User: The target is a bacterial Sel1 repeat family protein: MKKWIVFITTILSLCSTVARADVLEDAVEAYQKGNYAQALELLPLIAEEGNAIAQGLLGQMYLRGEGVSQNYQQALKWCRLAGKQGNVNAQANLGLMYGQGKGVTQDYRQAVRWYRLAAK

The starting nanobody is: QVQLQESGGGLVQAGGSLRLSCAASGTTEGMRIFGWYRQAPGKERELVAGITSYGYTIYADSVKGRFTISRDNAKNTVYLQMNSLKPEDTAVYYCAVHQLTLSGPRELLRYWGQGTQVTVSS

Structure prediction before any mutation:
Amino acid sequence: MKKWIVFITTILSLCSTVARADVLEDAVEAYQKGNYAQALELLPLIAEEGNAIAQGLLGQMYLRGEGVSQNYQQALKWCRLAGKQGNVNAQANLGLMYGQGKGVTQDYRQAVRWYRLAAK
Amino acid sequence: QVQLQESGGGLVQAGGSLRLSCAASGTTEGMRIFGWYRQAPGKERELVAGITSYGYTIYADSVKGRFTISRDNAKNTVYLQMNSLKPEDTAVYYCAVHQLTLSGPRELLRYWGQGTQVTVSS
Repeated sequence: MKKWIVFITTILSLCSTVARADVLEDAVEAYQKGNYAQALELLPLIAEEGNAIAQGLLGQMYLRGEGVSQNYQQALKWCRLAGKQGNVNAQANLGLMYGQGKGVTQDYRQAVRWYRLAAK
Repeated sequence: QVQLQESGGGLVQAGGSLRLSCAASGTTEGMRIFGWYRQAPGKERELVAGITSYGYTIYADSVKGRFTISRDNAKNTVYLQMNSLKPEDTAVYYCAVHQLTLSGPRELLRYWGQGTQVTVSS
């Protein structure tokens, strides 16, 4: 591959990363301010793309009923996706869900496994 | 409960234009957030453009200035105008909608279209 082709590819990848970070920052800010409807305008698009922070927030919103009605199956779905990517809050929420049987049959062994991942 | 029908894909030469359409049918309650996603062979699906219920638009950096997303709420249809097409735009393009229901339990429901092929030849 020619030197210039590699350079152009690297620049394009960097710009895409920055743009997605800006959108994610807007969604996180809306969530932190309690503007859950505004967060829900942005989070689904970013979470579908695979972003672990967006997935973890969406899972937490379902777990707590923030902006959406509480739904443990949706919380599990999003928390598992985020937790598999190392999102600490999602891993802690999975530990809580398995330990308390929220959306899953109570399973202390699974709860410990997720809590240990979150503590790393 | 929501069905999405994409159209407008096809074969086009580099530098050309295509307009994709996605008509949503079924229940129309709640807020709707539309997205166009694409998946090239051997790559992961990526968001190309999104438009929120109040008209806020989001674009991938790789398509900014070339693609325009719009919606016609009366027709429940979203459009993707694709100009200055490049071979790297070749992919299956998928329409998606996320619908936040407002009657009864608040649920965020997601629906996908079947996809439409866009091929850009050099």

Expert: The structures are modelled, so every effect on binding is a prediction rather than a measurement.

User: The first trial changes binder tyrosine 54 to aspartate and arginine 110 to lysine. What happens?

Expert: Tyr54 rests against target Glu41, and Arg110 forms a salt bridge with target Glu48. The pair is predicted to be damaging. No reliable binding position emerges. Aspartate may repel Glu41, but the two effects cannot be separated.

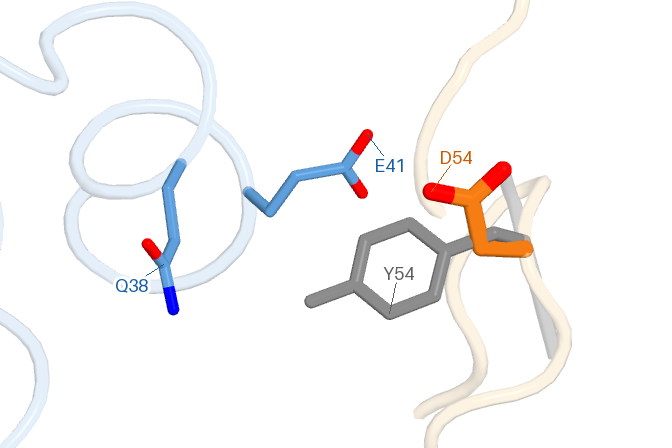
Tyrosine 54 to aspartate, overlaid on the earlier pose near target Gln38 and Glu41, with the old side chain gray, the new orange and target residues blue. Here and below, any dashes link polar atoms that lie close in one sampled model; only those that persist from model to model count as bonds in the text.

User: What about serine 53 to glycine with tyrosine 56 to phenylalanine?

Expert: Ser53 hydrogen-bonds to target Glu41 through both backbone and side chain, while Tyr56 touches target Leu42. This is expected to hurt badly. The nanobody's placement becomes uncertain. Losing either hydroxyl, or loosening CDR2 with glycine, could be responsible.

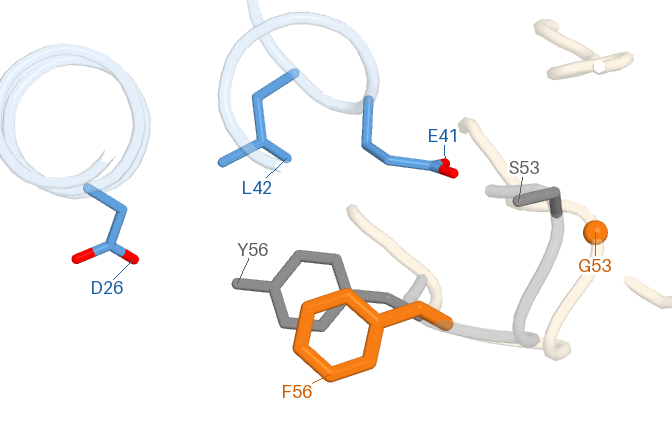
Serine 53 to glycine and tyrosine 56 to phenylalanine, overlaid on the earlier pose near target Asp26, Glu41 and Leu42.

User: And glycine 35 to phenylalanine?

Expert: Gly35, in CDR1, has no consistent target contact. The change is predicted to be severely damaging. With no trustworthy complex to inspect, one guess is that the ring crowds its neighbours.

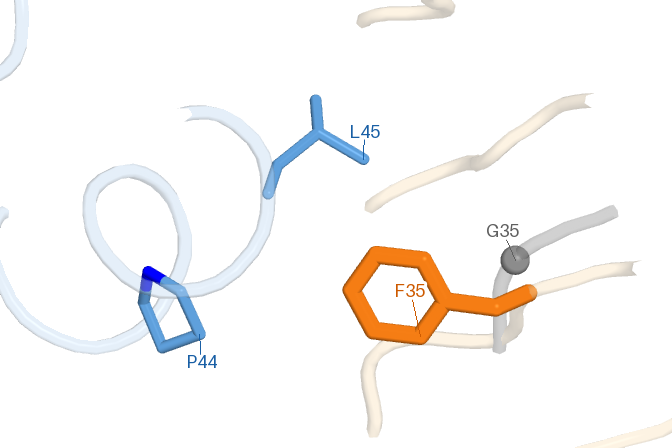
Glycine 35 to phenylalanine, with target Pro44 and Leu45.

User: Next is tyrosine 56 to arginine with arginine 110 to lysine.

Expert: The old residues contact target Leu42 and Glu48, respectively. The combination is predicted to be advantageous and becomes the working design. Arg56 lies against target Val23 and forms a salt bridge with Asp26, while Lys110 keeps the bridge to Glu48. The added charge pair is the likeliest reason, though neither change is tested alone.

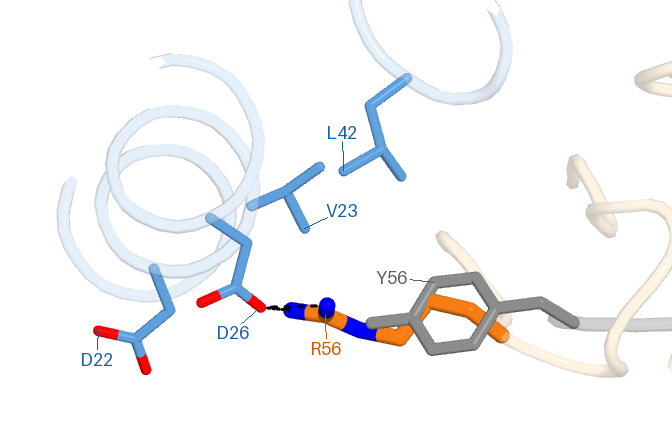
Tyrosine 56 to arginine, with target Asp22, Val23, Asp26 and Leu42.

User: How about glycine 50 to glutamate with threonine 52 to methionine?

Expert: In CDR2, Gly50 grazes target Leu45 and Thr52 sits against target Glu41. Together the changes are expected to hurt greatly. No dependable bound arrangement appears, perhaps because of the added bulk or a charge beside nonpolar Leu45.

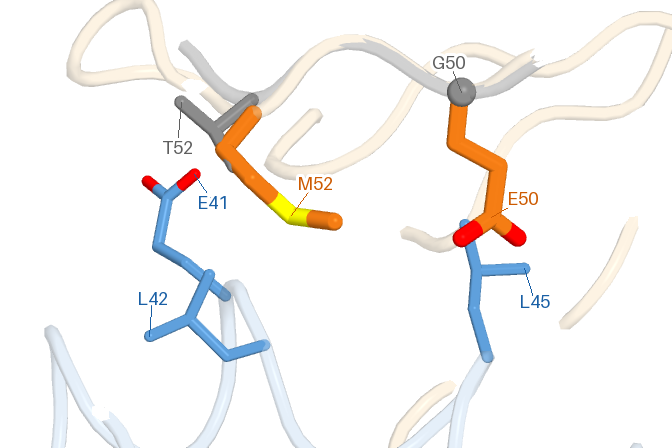
Glycine 50 to glutamate and threonine 52 to methionine, overlaid on the earlier pose near target Glu41, Leu42 and Leu45.

User: What does serine 53 to asparagine do?

Expert: Ser53 holds target Glu41 by backbone and side chain. Asparagine is predicted to be tolerated, without a gain, so serine stays. Asn53 keeps only the backbone bond. Binder Met31, Thr52 and Tyr54 gain interactions with Glu41, which may compensate, although Arg32 loses its packing there.

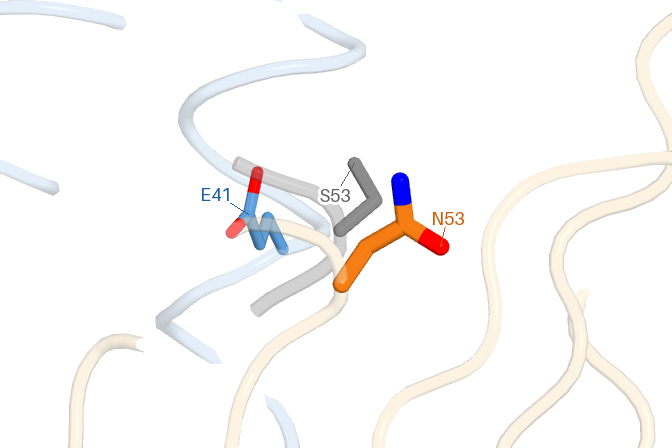
Serine 53 to asparagine, with target Glu41.

User: And histidine 98 to tyrosine, in CDR3?

Expert: His98 touches target Pro44 and hydrogen-bonds to target Glu48. Tyrosine is expected to help and joins the working design. It keeps both interactions and also presses against Glu48. Binder Ile33, Tyr37 and Ile58 gain packing against target Pro44, Glu48 and Arg20, respectively. The larger ring probably fits this helical surface more fully.

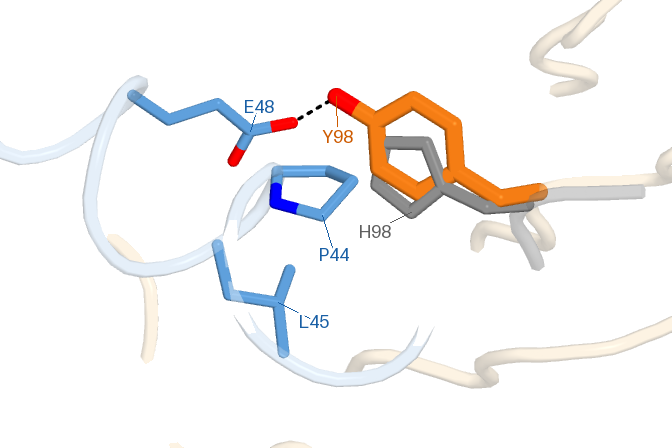
Histidine 98 to tyrosine, with target Pro44, Leu45 and Glu48.

User: What about leucine 108 to threonine?

Expert: Leu108, in CDR3, leans on target Pro44. Threonine is predicted to be highly damaging. It still touches Pro44 and adds a backbone hydrogen bond to target Tyr62, but binder Ile33 loses Pro44 and binder Tyr37 loses its hold on target Glu48. A smaller, more polar side chain may unsettle the surrounding fit.

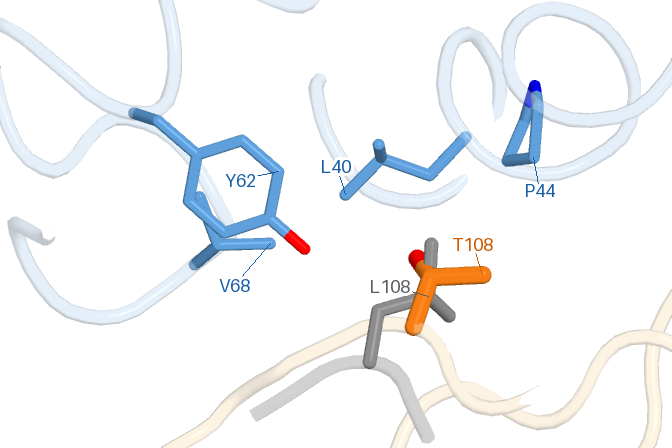
Leucine 108 to threonine, with target Leu40, Pro44, Tyr62 and Val68.

User: How does arginine 32 to lysine fare?

Expert: Arg32, in CDR1, lies against target Glu41 and forms a salt bridge with it. The change is predicted to be tolerated, but is not carried forward. Lys32 makes no lasting target contact, suggesting that the bridge contributes little overall.

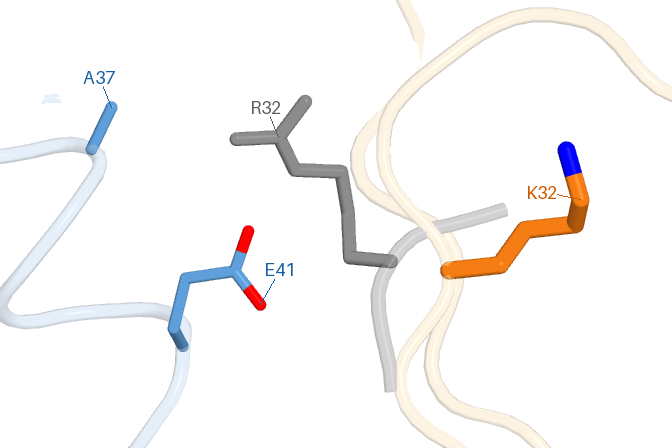
Arginine 32 to lysine, with target Ala37 and Glu41.

User: And serine 53 to aspartate?

Expert: Ser53 still bonds to target Glu41 through its hydroxyl and backbone. Aspartate is expected to hurt. Only the backbone bond survives. That is also true of the tolerated, similarly sized asparagine, so repulsion from Glu41 is the likely cause.

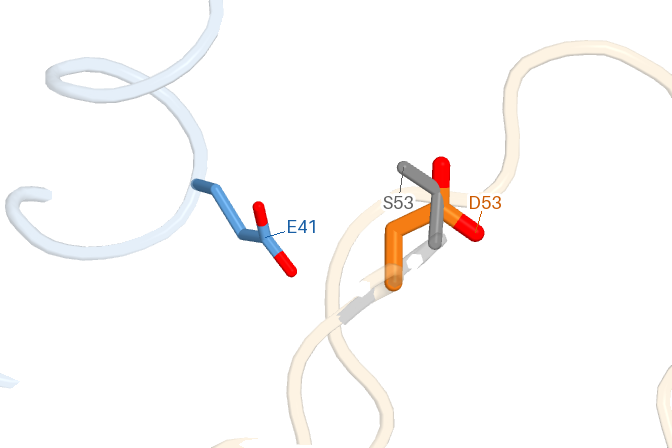
Serine 53 to aspartate, with target Glu41.

User: What comes of leucine 108 to tyrosine?

Expert: Leucine's partner is target Pro44. The change is predicted to be very damaging. Tyr108 keeps Pro44, reaches target Leu40 and hydrogen-bonds to its backbone, so the contacts do not explain the result. Taken with threonine, it suggests a preference for leucine's size and nonpolar character.

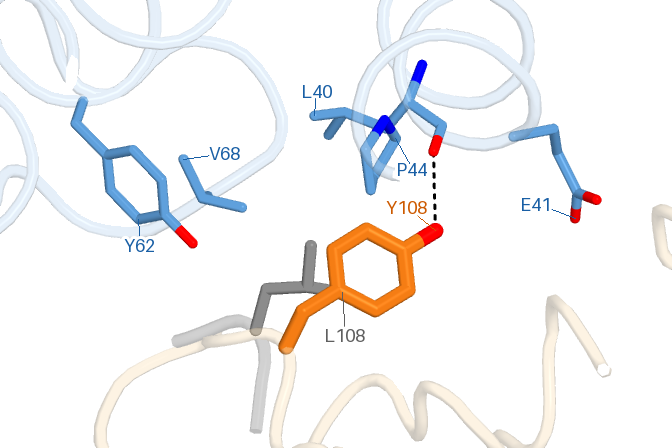
Leucine 108 to tyrosine, with target Leu40, Glu41, Pro44, Tyr62 and Val68.

User: Next is isoleucine 33 to lysine.

Expert: Ile33, in CDR1, nestles against target Glu41, Pro44 and Leu45. Lysine is expected to hurt severely. It loses Pro44 and forms no salt bridge with Glu41, while binder Ile58 and Tyr59 let go of target Arg20. A charge probably suits this largely nonpolar patch poorly.

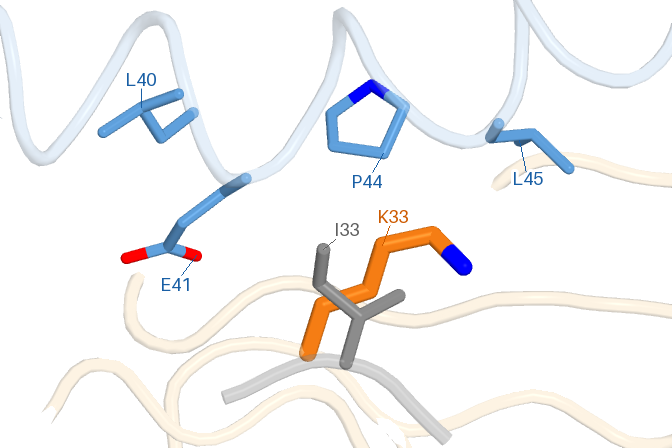
Isoleucine 33 to lysine, with target Leu40, Glu41, Pro44 and Leu45.

User: What about arginine 32 to leucine?

Expert: Arg32 pairs with the charge of target Glu41. Leucine is predicted to be advantageous and enters the working design. It has no persistent target contact itself, but binder Met31 gains target Ala37 and Glu41, and binder Leu100 gains Ala37. Binder Ile33 and Tyr59 lose target Pro44 and Arg20, respectively. Since lysine also drops the bridge without benefit, leucine may act indirectly by settling CDR1 differently.

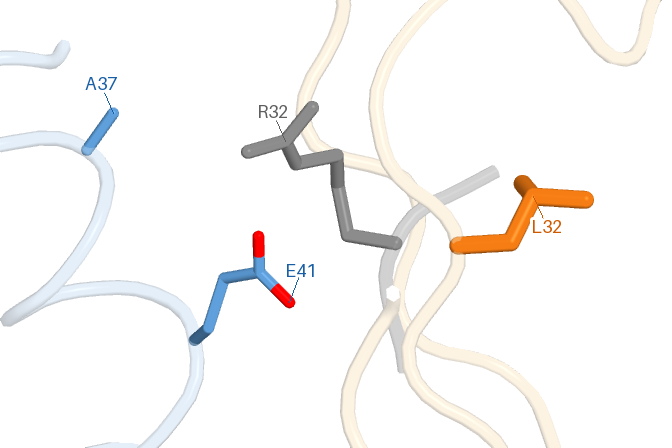
Arginine 32 to leucine, with target Ala37 and Glu41.

User: And leucine 100 to isoleucine with lysine 110 to glycine?

Expert: In CDR3, Leu100 touches target Ala37 and Leu40, and Lys110 bridges to target Glu48. This pair is expected to hurt a great deal. Ile100 keeps only Leu40, and the salt bridge disappears. Binder Met31 loses target Ala37 and Glu41, and binder Tyr37 loses its hydrogen bond to Glu48. The missing charge may matter most, but neither change is isolated.

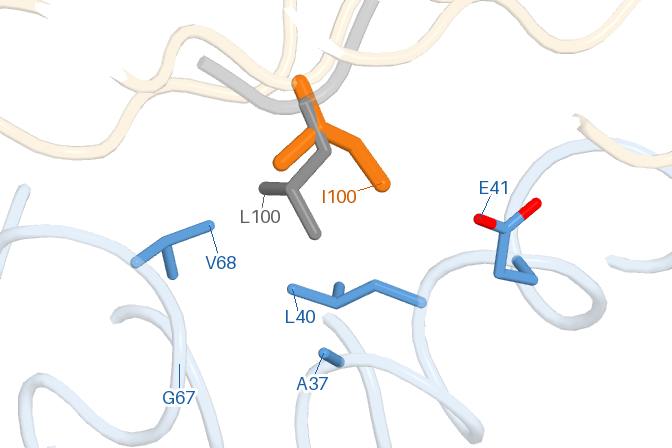
Leucine 100 to isoleucine, with target Ala37, Leu40, Glu41, Gly67 and Val68.

User: What does tyrosine 98 to serine do?

Expert: Tyr98 covers target Pro44, Leu45 and Glu48, hydrogen-bonding to the glutamate. Serine is predicted to be damaging. It only brushes Pro44, and binder Ile58 loses Leu45. Serine is probably too short to fill the space or bring its hydroxyl to Glu48.

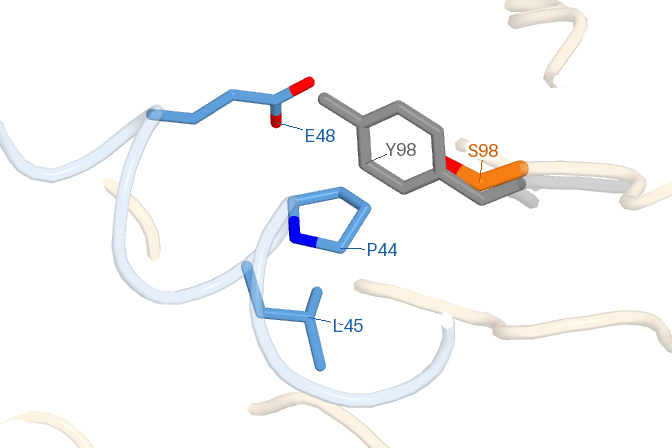
Tyrosine 98 to serine, with target Pro44, Leu45 and Glu48.

User: Which design is best overall?

Expert: The working design with Leu32, Arg56, Tyr98 and Lys110: QVQLQESGGGLVQAGGSLRLSCAASGTTEGMLIFGWYRQAPGKERELVAGITSYGRTIYADSVKGRFTISRDNAKNTVYLQMNSLKPEDTAVYYCAVYQLTLSGPRELLKYWGQGTQVTVSS

Together its changes are predicted to be strongly advantageous over the start, and its interface is modelled with confidence.

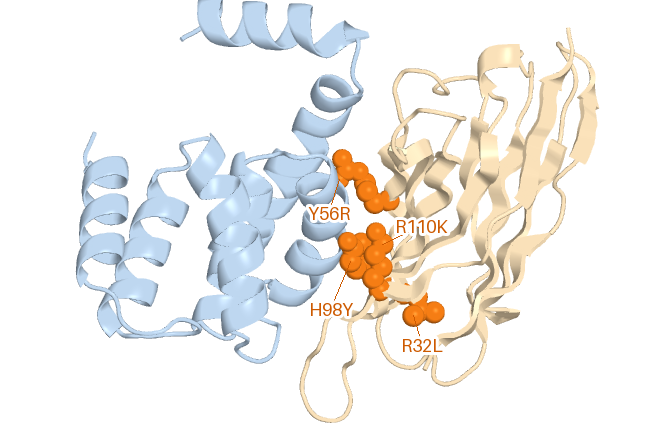
The final complex, with the target pale blue, the binder pale orange and side chains that differ from the start as orange spheres.

User: What does this target want from a binder?

Expert: The predictions favor nonpolar contact around target Pro44 and Leu45, supplied by binder Ile33, Leu47, Ile58, Leu108 and the ring of Tyr98. Nearby, binder Met31 and Leu100 cover target Ala37.

They also favor complementary partners for the target's acidic residues: binder Arg56 for Asp22 and Asp26, binder Lys110, Tyr98 and Tyr37 for Glu48, and a neutral serine or asparagine at binder position 53 for Glu41. Not every salt bridge is worth keeping, as leucine is preferred to arginine at binder position 32.

On the binder, they argue against aspartate at 53, lysine at 33, a bulky ring at 35, serine at 98, and threonine or tyrosine at 108. Paired changes also cast doubt on acidic residues at 50 or 54 and glycine at 53 or 110.